Engineer: The target is a bacterial HicB family antitoxin: MGRPKKPDSNPTDYKRGFNAENYERLYPWARRGRKAFYTMAAKQAGLSLNEFIIAAIEEKMERDSPDTYKQMQEETKN

The starting nanobody, numbered sequentially along its chain, is: DVQLQESGGGLVQAGGSLRLSCAASGSTIISYVVGWWRQAPGKEREFVARIWRGSNIRLADSVKGRFTISIDSAENTLALQMNRLKPEDTAVYYCFAYRGRQYWGQGTQVTVSS

In silico complex, binder last:
């Protein structure tokens, strides 16, 4: 018998098959009021907010830290 | 900067299929979010499908099971296979790329007759 689930306020954490063993959370805090705008920008890019954040970090790495970016791509393959 | 050119639009009867293609130049599209949006007469442009990182696919609910999106990295092209077309799929289809800002093609008309 499984343990009761905690309430989940994030639909992406609800998906069956989400593989926490292959993912880890980043804990950025944003100034109050900015999340809505980040979400709008993500939608314009065709991404979820989480995908948009990750894409932005990796774009910055490719531009500003290219050796680390290349190493990450080789070592994590995805 | 990337330039995008769509092709493959046309007139097709309901139930039929079309394959749209988008040729990209100026940059390799694998490093972009790439996809398709569409705009029907009198409506706002709406999301259809996109690929992120060459393999992470999202489709609008209205096209799941009917449309397939793919990249040919060697040809630097994006494709949209559209099956079981319905009259409500009639729209101008735009190739789309995003990295830091949006890039759009000129659009290709798809008309589905009943």
């Amino acid at each position: 018998m499984g343990r009761p689930k905690k309430p989940d306020s994030n639909p992406t954490d609800y998906k069956r098959g989400f593989n926490a063993e292959n993912y880890e959370r980043l804990y950025p805090w944003a100034r109050r009021g900015r999340k809505a705008f980040y979400t709008m920008a993500a939608k314009q890019a065709g991404l979820s907010l989480n995908e948009f954040i990750i894409a932005a970090i990796e774009e910055k790495m490719e531009r500003d830290s290219p050796d680390t970016y290349k190493q990450m791509q080789e070592e994590t393959k995805n | 900067d990337v330039q995008l050119q769509e092709s493959g639009g046309g007139l097709v009867q309901a139930g039929g299929s079309l394959r749209l293609s988008c040729a990209a130049s100026g940059s390799t599209i694998i490093s972009y979010v790439v996809g398709w949006w569409r705009q029907a007469p009198g409506k706002e442009r709406e999301f259809v499908a996109r690929i992120w990182r060459g393999s992470n696919i999202r489709l609008a609910d209205s096209v799941k099971g009917r449309f397939t999106i793919s990249i040919d990295s060697a040809e630097n092209t994006l494709a949209l296979q559209m099956n079981r077309l319905k009259p409500e799929d009639t729209a101008v289809y735009y190739c789309f790329a995003y990295r830091g800002r949006q890039y759009w093609g000129q659009g290709t008309q798809v008309t589905v007759s009943s």

Analyst: All structures and effects on binding here are computed by a model, not measured.

Engineer: What does Tyr98→Trp/Gln102→Lys do in the nanobody's CDR3? Tyr98 rests against the target's Ala45 and Phe52, and Gln102 hydrogen-bonds to the backbone of its Gln44.

Analyst: By the model, this mutant is less likely to bind. It has no reliable placement on the target. The larger ring may fit poorly, or lysine may miss the hydrogen bond. The starting design remains the parent sequence.

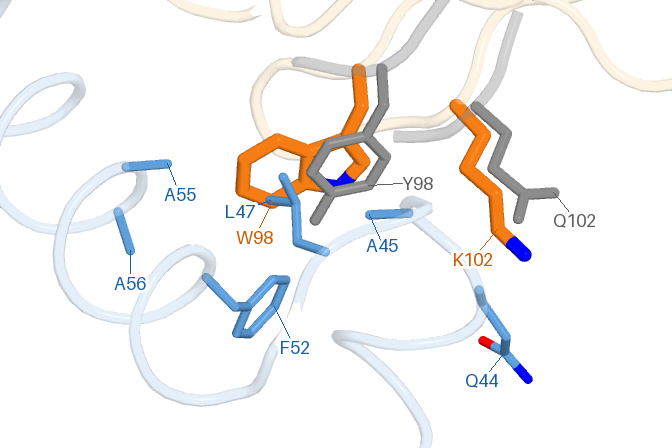
Tyr98→Trp/Gln102→Lys near target Gln44, Ala45 and Phe52, with old side chains gray, new ones orange and target residues blue. Throughout, dashed lines are the polar contacts of just the one model drawn; the text counts only contacts that most of the models share.

Engineer: And Phe96→Ile/Tyr98→Trp? Both original CDR3 rings touch the target's Ala45.

Analyst: The model rates binding less likely and cannot settle on an arrangement. Two flat rings may cover the small alanine better than a branched chain and a bulkier indole do.

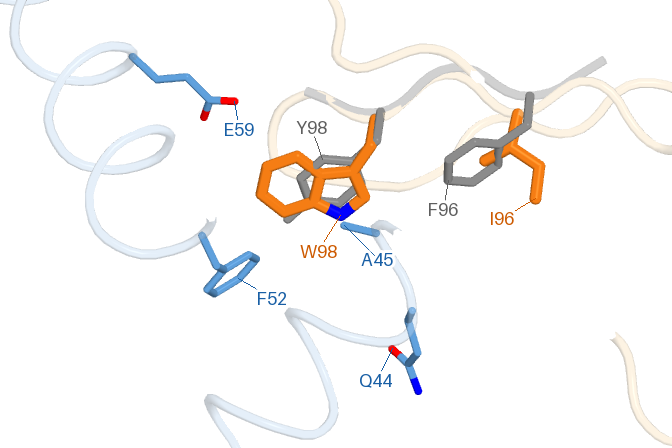
Phe96→Ile/Tyr98→Trp beside target Ala45 and Phe52.

Engineer: Arg53 in CDR2 forms a salt bridge with the target's Glu58. What about Arg53→Met/Phe96→Ser, which also replaces a ring against Ala45?

Analyst: That mutant is predicted to be less likely to bind, and its position is uncertain. Methionine cannot pair with glutamate's charge, and serine offers little nonpolar surface, so either could be responsible.

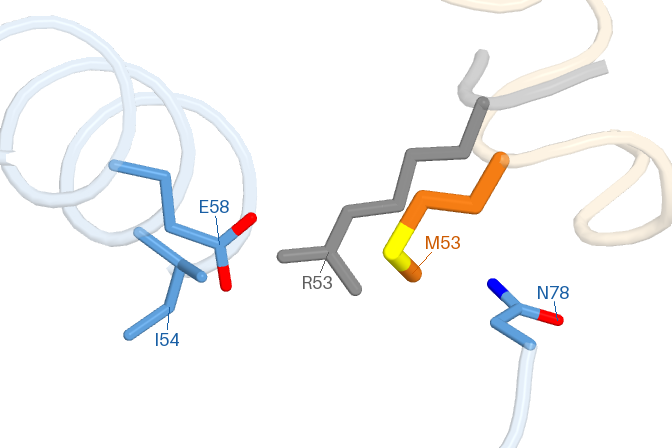
Arg53→Met with target Ile54, Glu58 and Asn78.

Engineer: How does Arg53→Lys/Arg99→Tyr fare? Arg53 pairs with the target's Glu58, while Arg99 in CDR3 lies against its Glu59.

Analyst: It is more likely to bind, by the model, and becomes the parent sequence. Lys53 keeps the salt bridge. Tyr99 still lies against Glu59 and adds a hydrogen bond to the target's Glu62. A ring with a hydroxyl at its tip plausibly suits this acidic helix, though the two mutations share the credit.

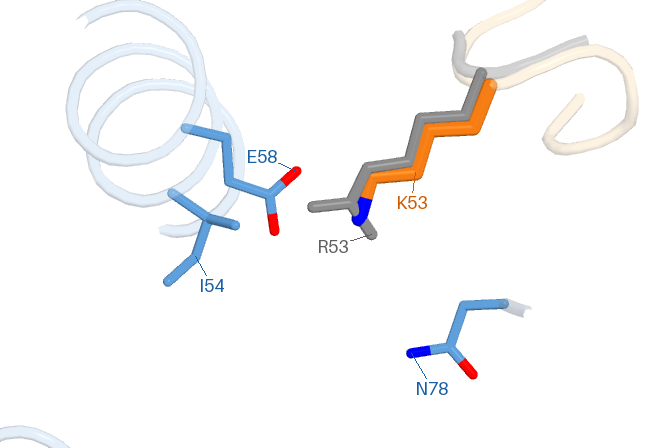
Arg53→Lys with target Ile54, Glu58 and Asn78.

Engineer: Consider Val33→Ile/Trp52→Tyr. Val33 in CDR1 touches the target's Leu47, and Trp52 in CDR2 spans its Leu47, Glu51, Ile54 and Ala55.

Analyst: The modelled chance of binding falls sharply, with no dependable fit to inspect. Both substitutions look conservative, but tyrosine covers less surface than tryptophan, and isoleucine's extra carbon may crowd the shared contact with Leu47.

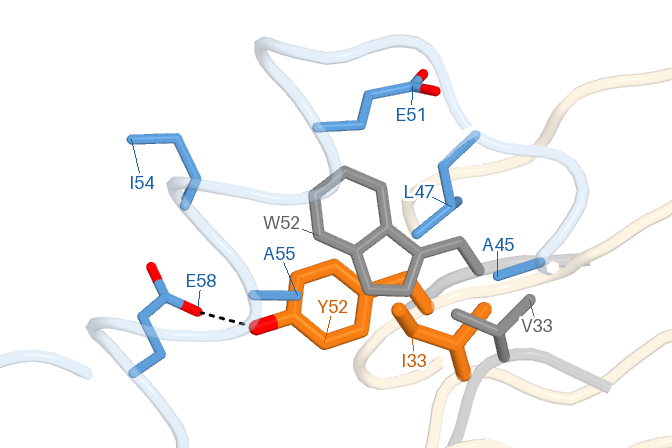
Val33→Ile/Trp52→Tyr around target Leu47, Glu51, Ile54 and Ala55.

Engineer: What happens with Arg50→Lys/Gly100→Gln? Arg50 in CDR2 hydrogen-bonds to the target's Gly46 backbone and forms a salt bridge with its Glu51. The backbone of Gly100 in CDR3 hydrogen-bonds to target Glu59.

Analyst: Binding becomes much less likely in the prediction, and the complex is poorly defined. Lysine keeps the charge but lacks arginine's broad, forked head, which may be needed to reach both partners. Glutamine could also disturb a loop shape that glycine permits.

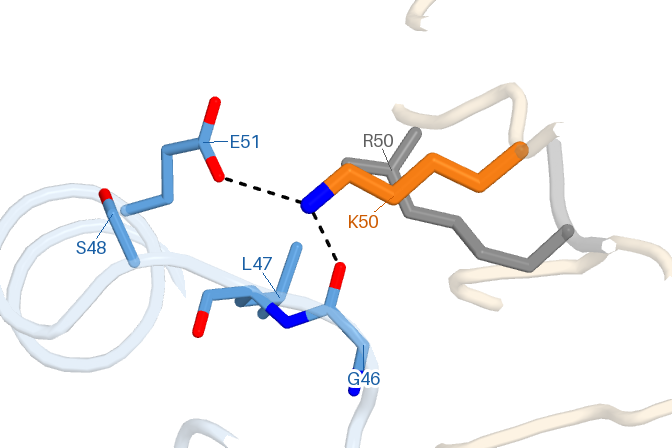
Arg50→Lys beside target Gly46 and Glu51.

Engineer: And Phe96→Glu/Tyr98→Phe, at the nanobody rings that cover the target's Ala45 and Phe52?

Analyst: This one is far less likely to bind, according to the model, which finds no convincing placement. A charge against a nonpolar patch is probably costly, although the missing tyrosine hydroxyl may matter too.

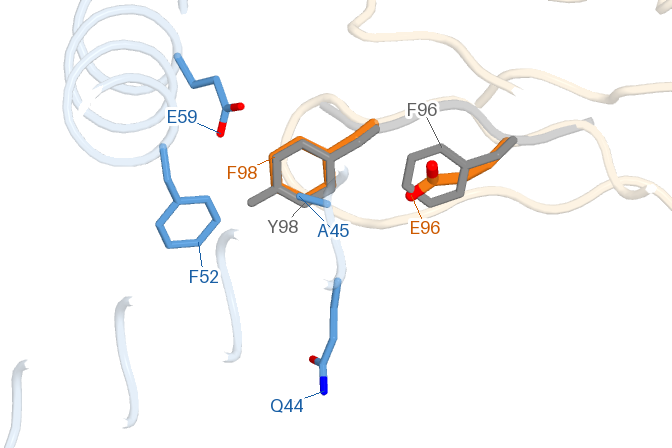
Phe96→Glu/Tyr98→Phe laid onto the parent sequence's pose, near target Ala45 and Phe52.

Engineer: Ser31→Glu/Phe96→Tyr/Tyr98→Phe exchanges those two ring types. Ser31, in CDR1, has no consistent contact with the target. What follows?

Analyst: Predicted binding is much less likely, with no clear arrangement. Keeping both positions aromatic is not enough here. The hydroxyl's location may count, but Glu31 prevents a clean comparison.

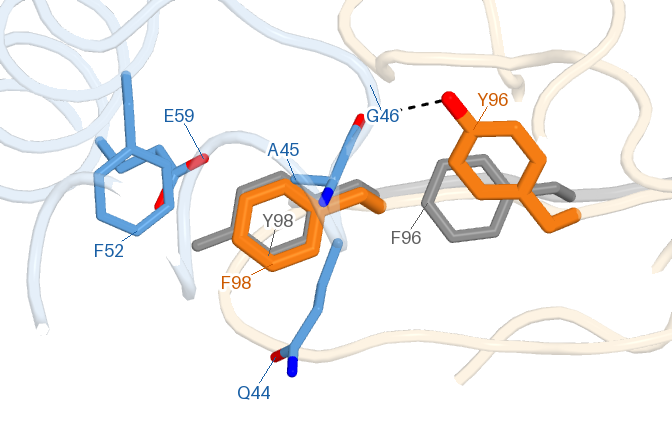
Phe96→Tyr/Tyr98→Phe near target Gln44, Ala45 and Phe52.

Engineer: What about Ser31→Thr/Tyr98→Pro? Of the two original residues, only Tyr98 makes steady contact, with the target's Ala45 and Phe52.

Analyst: The model finds it far less likely to bind and cannot place it with confidence. Proline removes the aromatic ring and constrains the backbone, making it the more plausible cause.

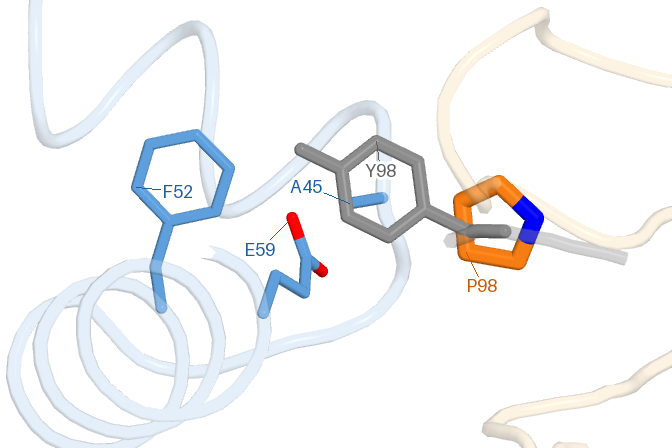
Tyr98→Pro laid onto the parent sequence's pose, beside target Ala45 and Phe52.

Engineer: Does Phe96→Leu/Tyr98→Glu change the picture at the target's Ala45, which both original rings touch?

Analyst: Its computed likelihood of binding drops steeply, and no trustworthy complex emerges. Leucine stays hydrophobic but is not flat, while glutamate would bring a charge toward the target's Phe52 and acidic helix. Both could weaken the packing.

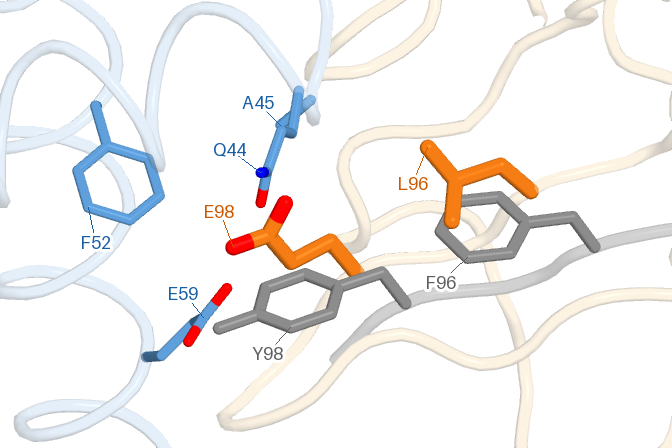
Phe96→Leu/Tyr98→Glu with target Ala45, Phe52 and Glu59.

Engineer: Take Ser31→Arg/Tyr98→Arg/Gly100→Glu. Ser31 lacks a steady partner, Tyr98 meets the target's Ala45 and Phe52, and Gly100 bonds through its backbone to target Glu59.

Analyst: By the model, the mutant is much less likely to bind. Its placement is unresolved. Arginine may be a poor substitute for the ring, and Glu100 could repel Glu59, but the effects cannot be separated.

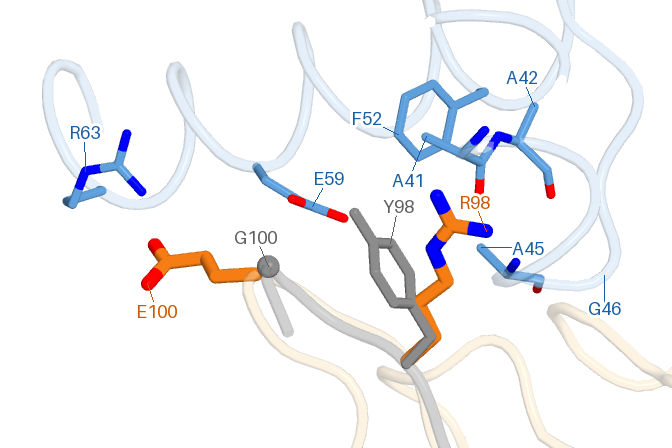
Tyr98→Arg/Gly100→Glu laid onto the parent sequence's pose, near target Ala45, Phe52 and Glu59.

Engineer: How about Ile30→Arg/Asn56→Arg? Ile30 in CDR1 makes no lasting contact, and Asn56 in CDR2 only grazes the target's Glu51.

Analyst: The model rates this mutant more likely to bind, so it is the new parent sequence. Arg56 hydrogen-bonds to the backbone of Asn78, at the end of the target chain, while Arg30 has no steady partner. Arginine's reach probably helps, and extra positive charge may suit this glutamate-rich face.

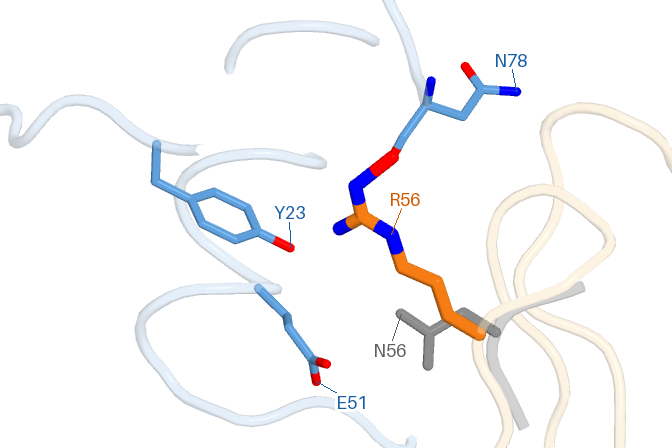
Asn56→Arg with target Tyr23, Glu51 and Asn78.

Engineer: What does Arg50→Asn/Arg58→Ser/Gln102→Leu do? Arg50 holds the target's Gly46 and Glu51, CDR2's Arg58 brushes the loop from Gly46 to Ser48, and Gln102 bonds to the Gln44 backbone.

Analyst: It is far less likely to bind in the model, without a credible position on the target. Two positive charges disappear near Glu51, and leucine's side chain cannot hydrogen-bond. Losing Arg50's salt bridge is a plausible contributor.

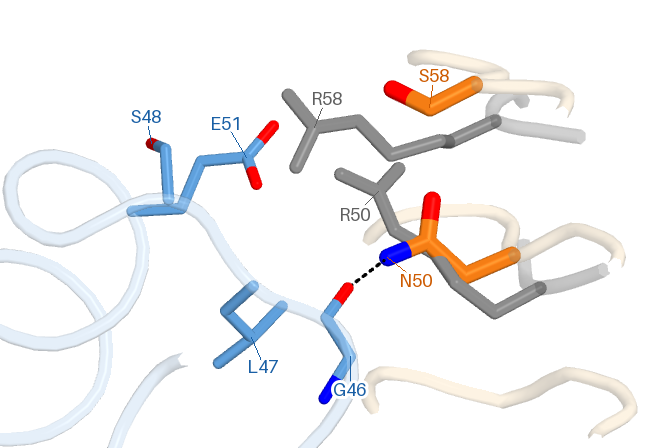
Arg50→Asn/Arg58→Ser near target Gly46, Leu47, Ser48 and Glu51.

Engineer: And Ile29→Ser/Ser31→Asp/Gln102→Ser? Ile29 in CDR1 has no regular partner, Ser31 now skims the target's Glu62 and Tyr69, and Gln102 still bonds to its Gln44 backbone.

Analyst: Binding is more likely, by the model, and this becomes the parent sequence. Asp31 hydrogen-bonds to Tyr69, whose hydroxyl is a natural partner for a carboxylate. Neither new serine makes steady contact, and Trp52 loses its contact with target Ile54. The new bond may outweigh those losses, and Gln102's bond appears dispensable in this setting.

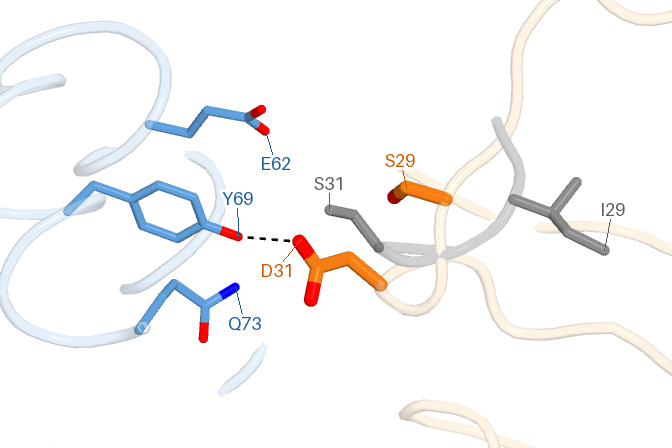
Ile29→Ser/Ser31→Asp with target Glu62, Tyr69 and Gln73.

Engineer: What comes of Arg56→Ser/Phe96→Tyr? Arg56 bonds to the target's Asn78 backbone, and Phe96 sits against its Ala45.

Analyst: The prediction makes binding much less likely. Tyr96 keeps the Ala45 contact and even adds a hydrogen bond to the target's Gln44 backbone. However, Ser56 only brushes Glu51, and both it and the nanobody's Lys53 are out of contact with Asn78. Losing that hold may explain the drop, though the added hydroxyl could carry its own cost.

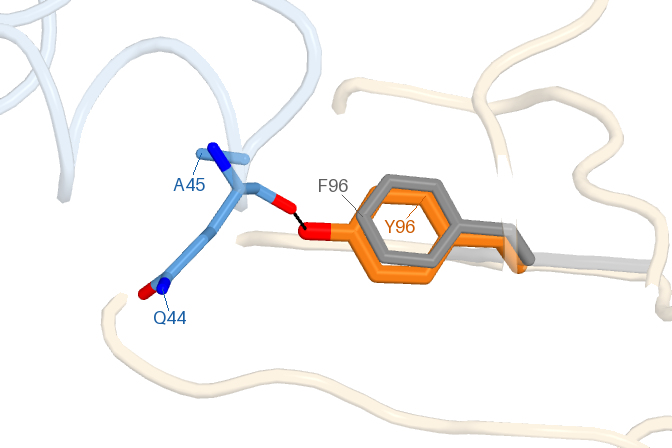
Phe96→Tyr beside target Gln44 and Ala45.

Engineer: And Arg30→Ser/Arg50→Thr? Arg30 makes glancing contact with the target's Asn78, while Arg50 engages its Gly46 backbone and Glu51.

Analyst: The mutant is less likely to bind, by the model. Ser30 still grazes Asn78, and Thr50 both touches Gly46 and hydrogen-bonds to its backbone. The nanobody's Trp52 regains Ile54, and its Arg58 settles against Leu47. Yet the Glu51 salt bridge is gone and two positive charges are removed, which probably outweighs the added packing.

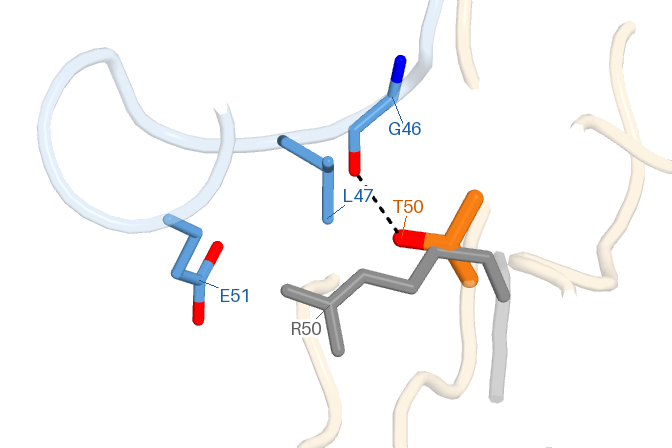
Arg50→Thr with target Gly46, Leu47 and Glu51.

Engineer: What about Lys53→Val/Tyr98→Gln? Lys53 pairs with the target's Glu58 and touches its Asn78, and Tyr98 covers its Ala45 and Phe52.

Analyst: The model judges binding far less likely and gives no reliable complex. Valine cannot form the salt bridge, and glutamine lacks the aromatic face, so two separate anchors are probably weakened.

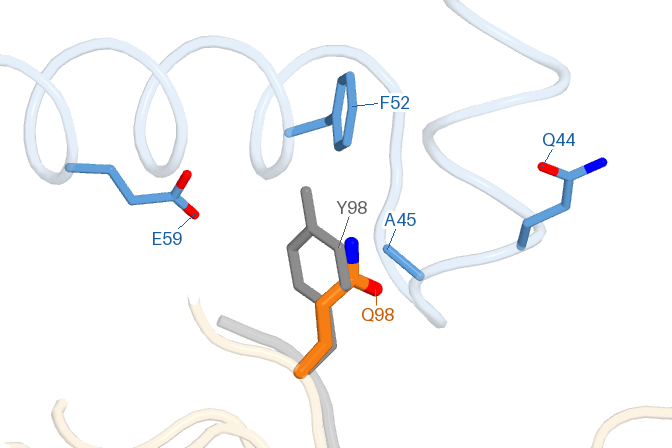
Tyr98→Gln laid onto the parent sequence's pose, near target Ala45 and Phe52.

Engineer: Which design comes out best overall?

Analyst: The one carrying Ile29→Ser/Ile30→Arg/Ser31→Asp/Arg53→Lys/Asn56→Arg/Arg99→Tyr/Gln102→Ser. By the model it is much more likely to bind than the starting nanobody, with moderate confidence in the interface. Its sequence is: DVQLQESGGGLVQAGGSLRLSCAASGSTSRDYVVGWWRQAPGKEREFVARIWKGSRIRLADSVKGRFTISIDSAENTLALQMNRLKPEDTAVYYCFAYYGRSYWGQGTQVTVSS

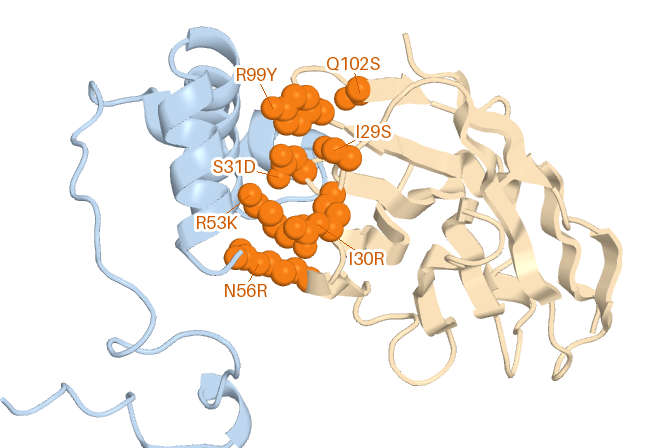
The final complex, with the target pale blue, the nanobody pale orange and side chains that differ from the start as orange spheres.

Engineer: So what does this target want from a binder?

Analyst: The predictions favor close nonpolar packing around the target's Ala45, Leu47 and Phe52. The nanobody's Phe96 and Tyr98 cover Ala45, with Tyr98 reaching Phe52, while Val33 and the broad ring of Trp52 meet Leu47. Framework residues Trp37 and Phe47 add contacts with target Gln44 and Gly46.

Along the acidic helix, they favor positive charges and hydrogen-bond donors: the nanobody's Arg50 for Glu51 and the neighboring Gly46 backbone, Lys53 for Glu58, Tyr99 for Glu62, and Gly100's backbone for Glu59. At the edges, a long Arg56 reaches the target's Asn78 backbone and a short, acidic Asp31 meets its Tyr69.

They disfavor removing the positive charge at nanobody position 50 or 53, shortening Arg56, or replacing Val33, Trp52, Phe96, Tyr98 or Gly100, even with similar residues. Every mutation came with others, so these are preferences inferred from combinations, and no single residue's contribution is isolated.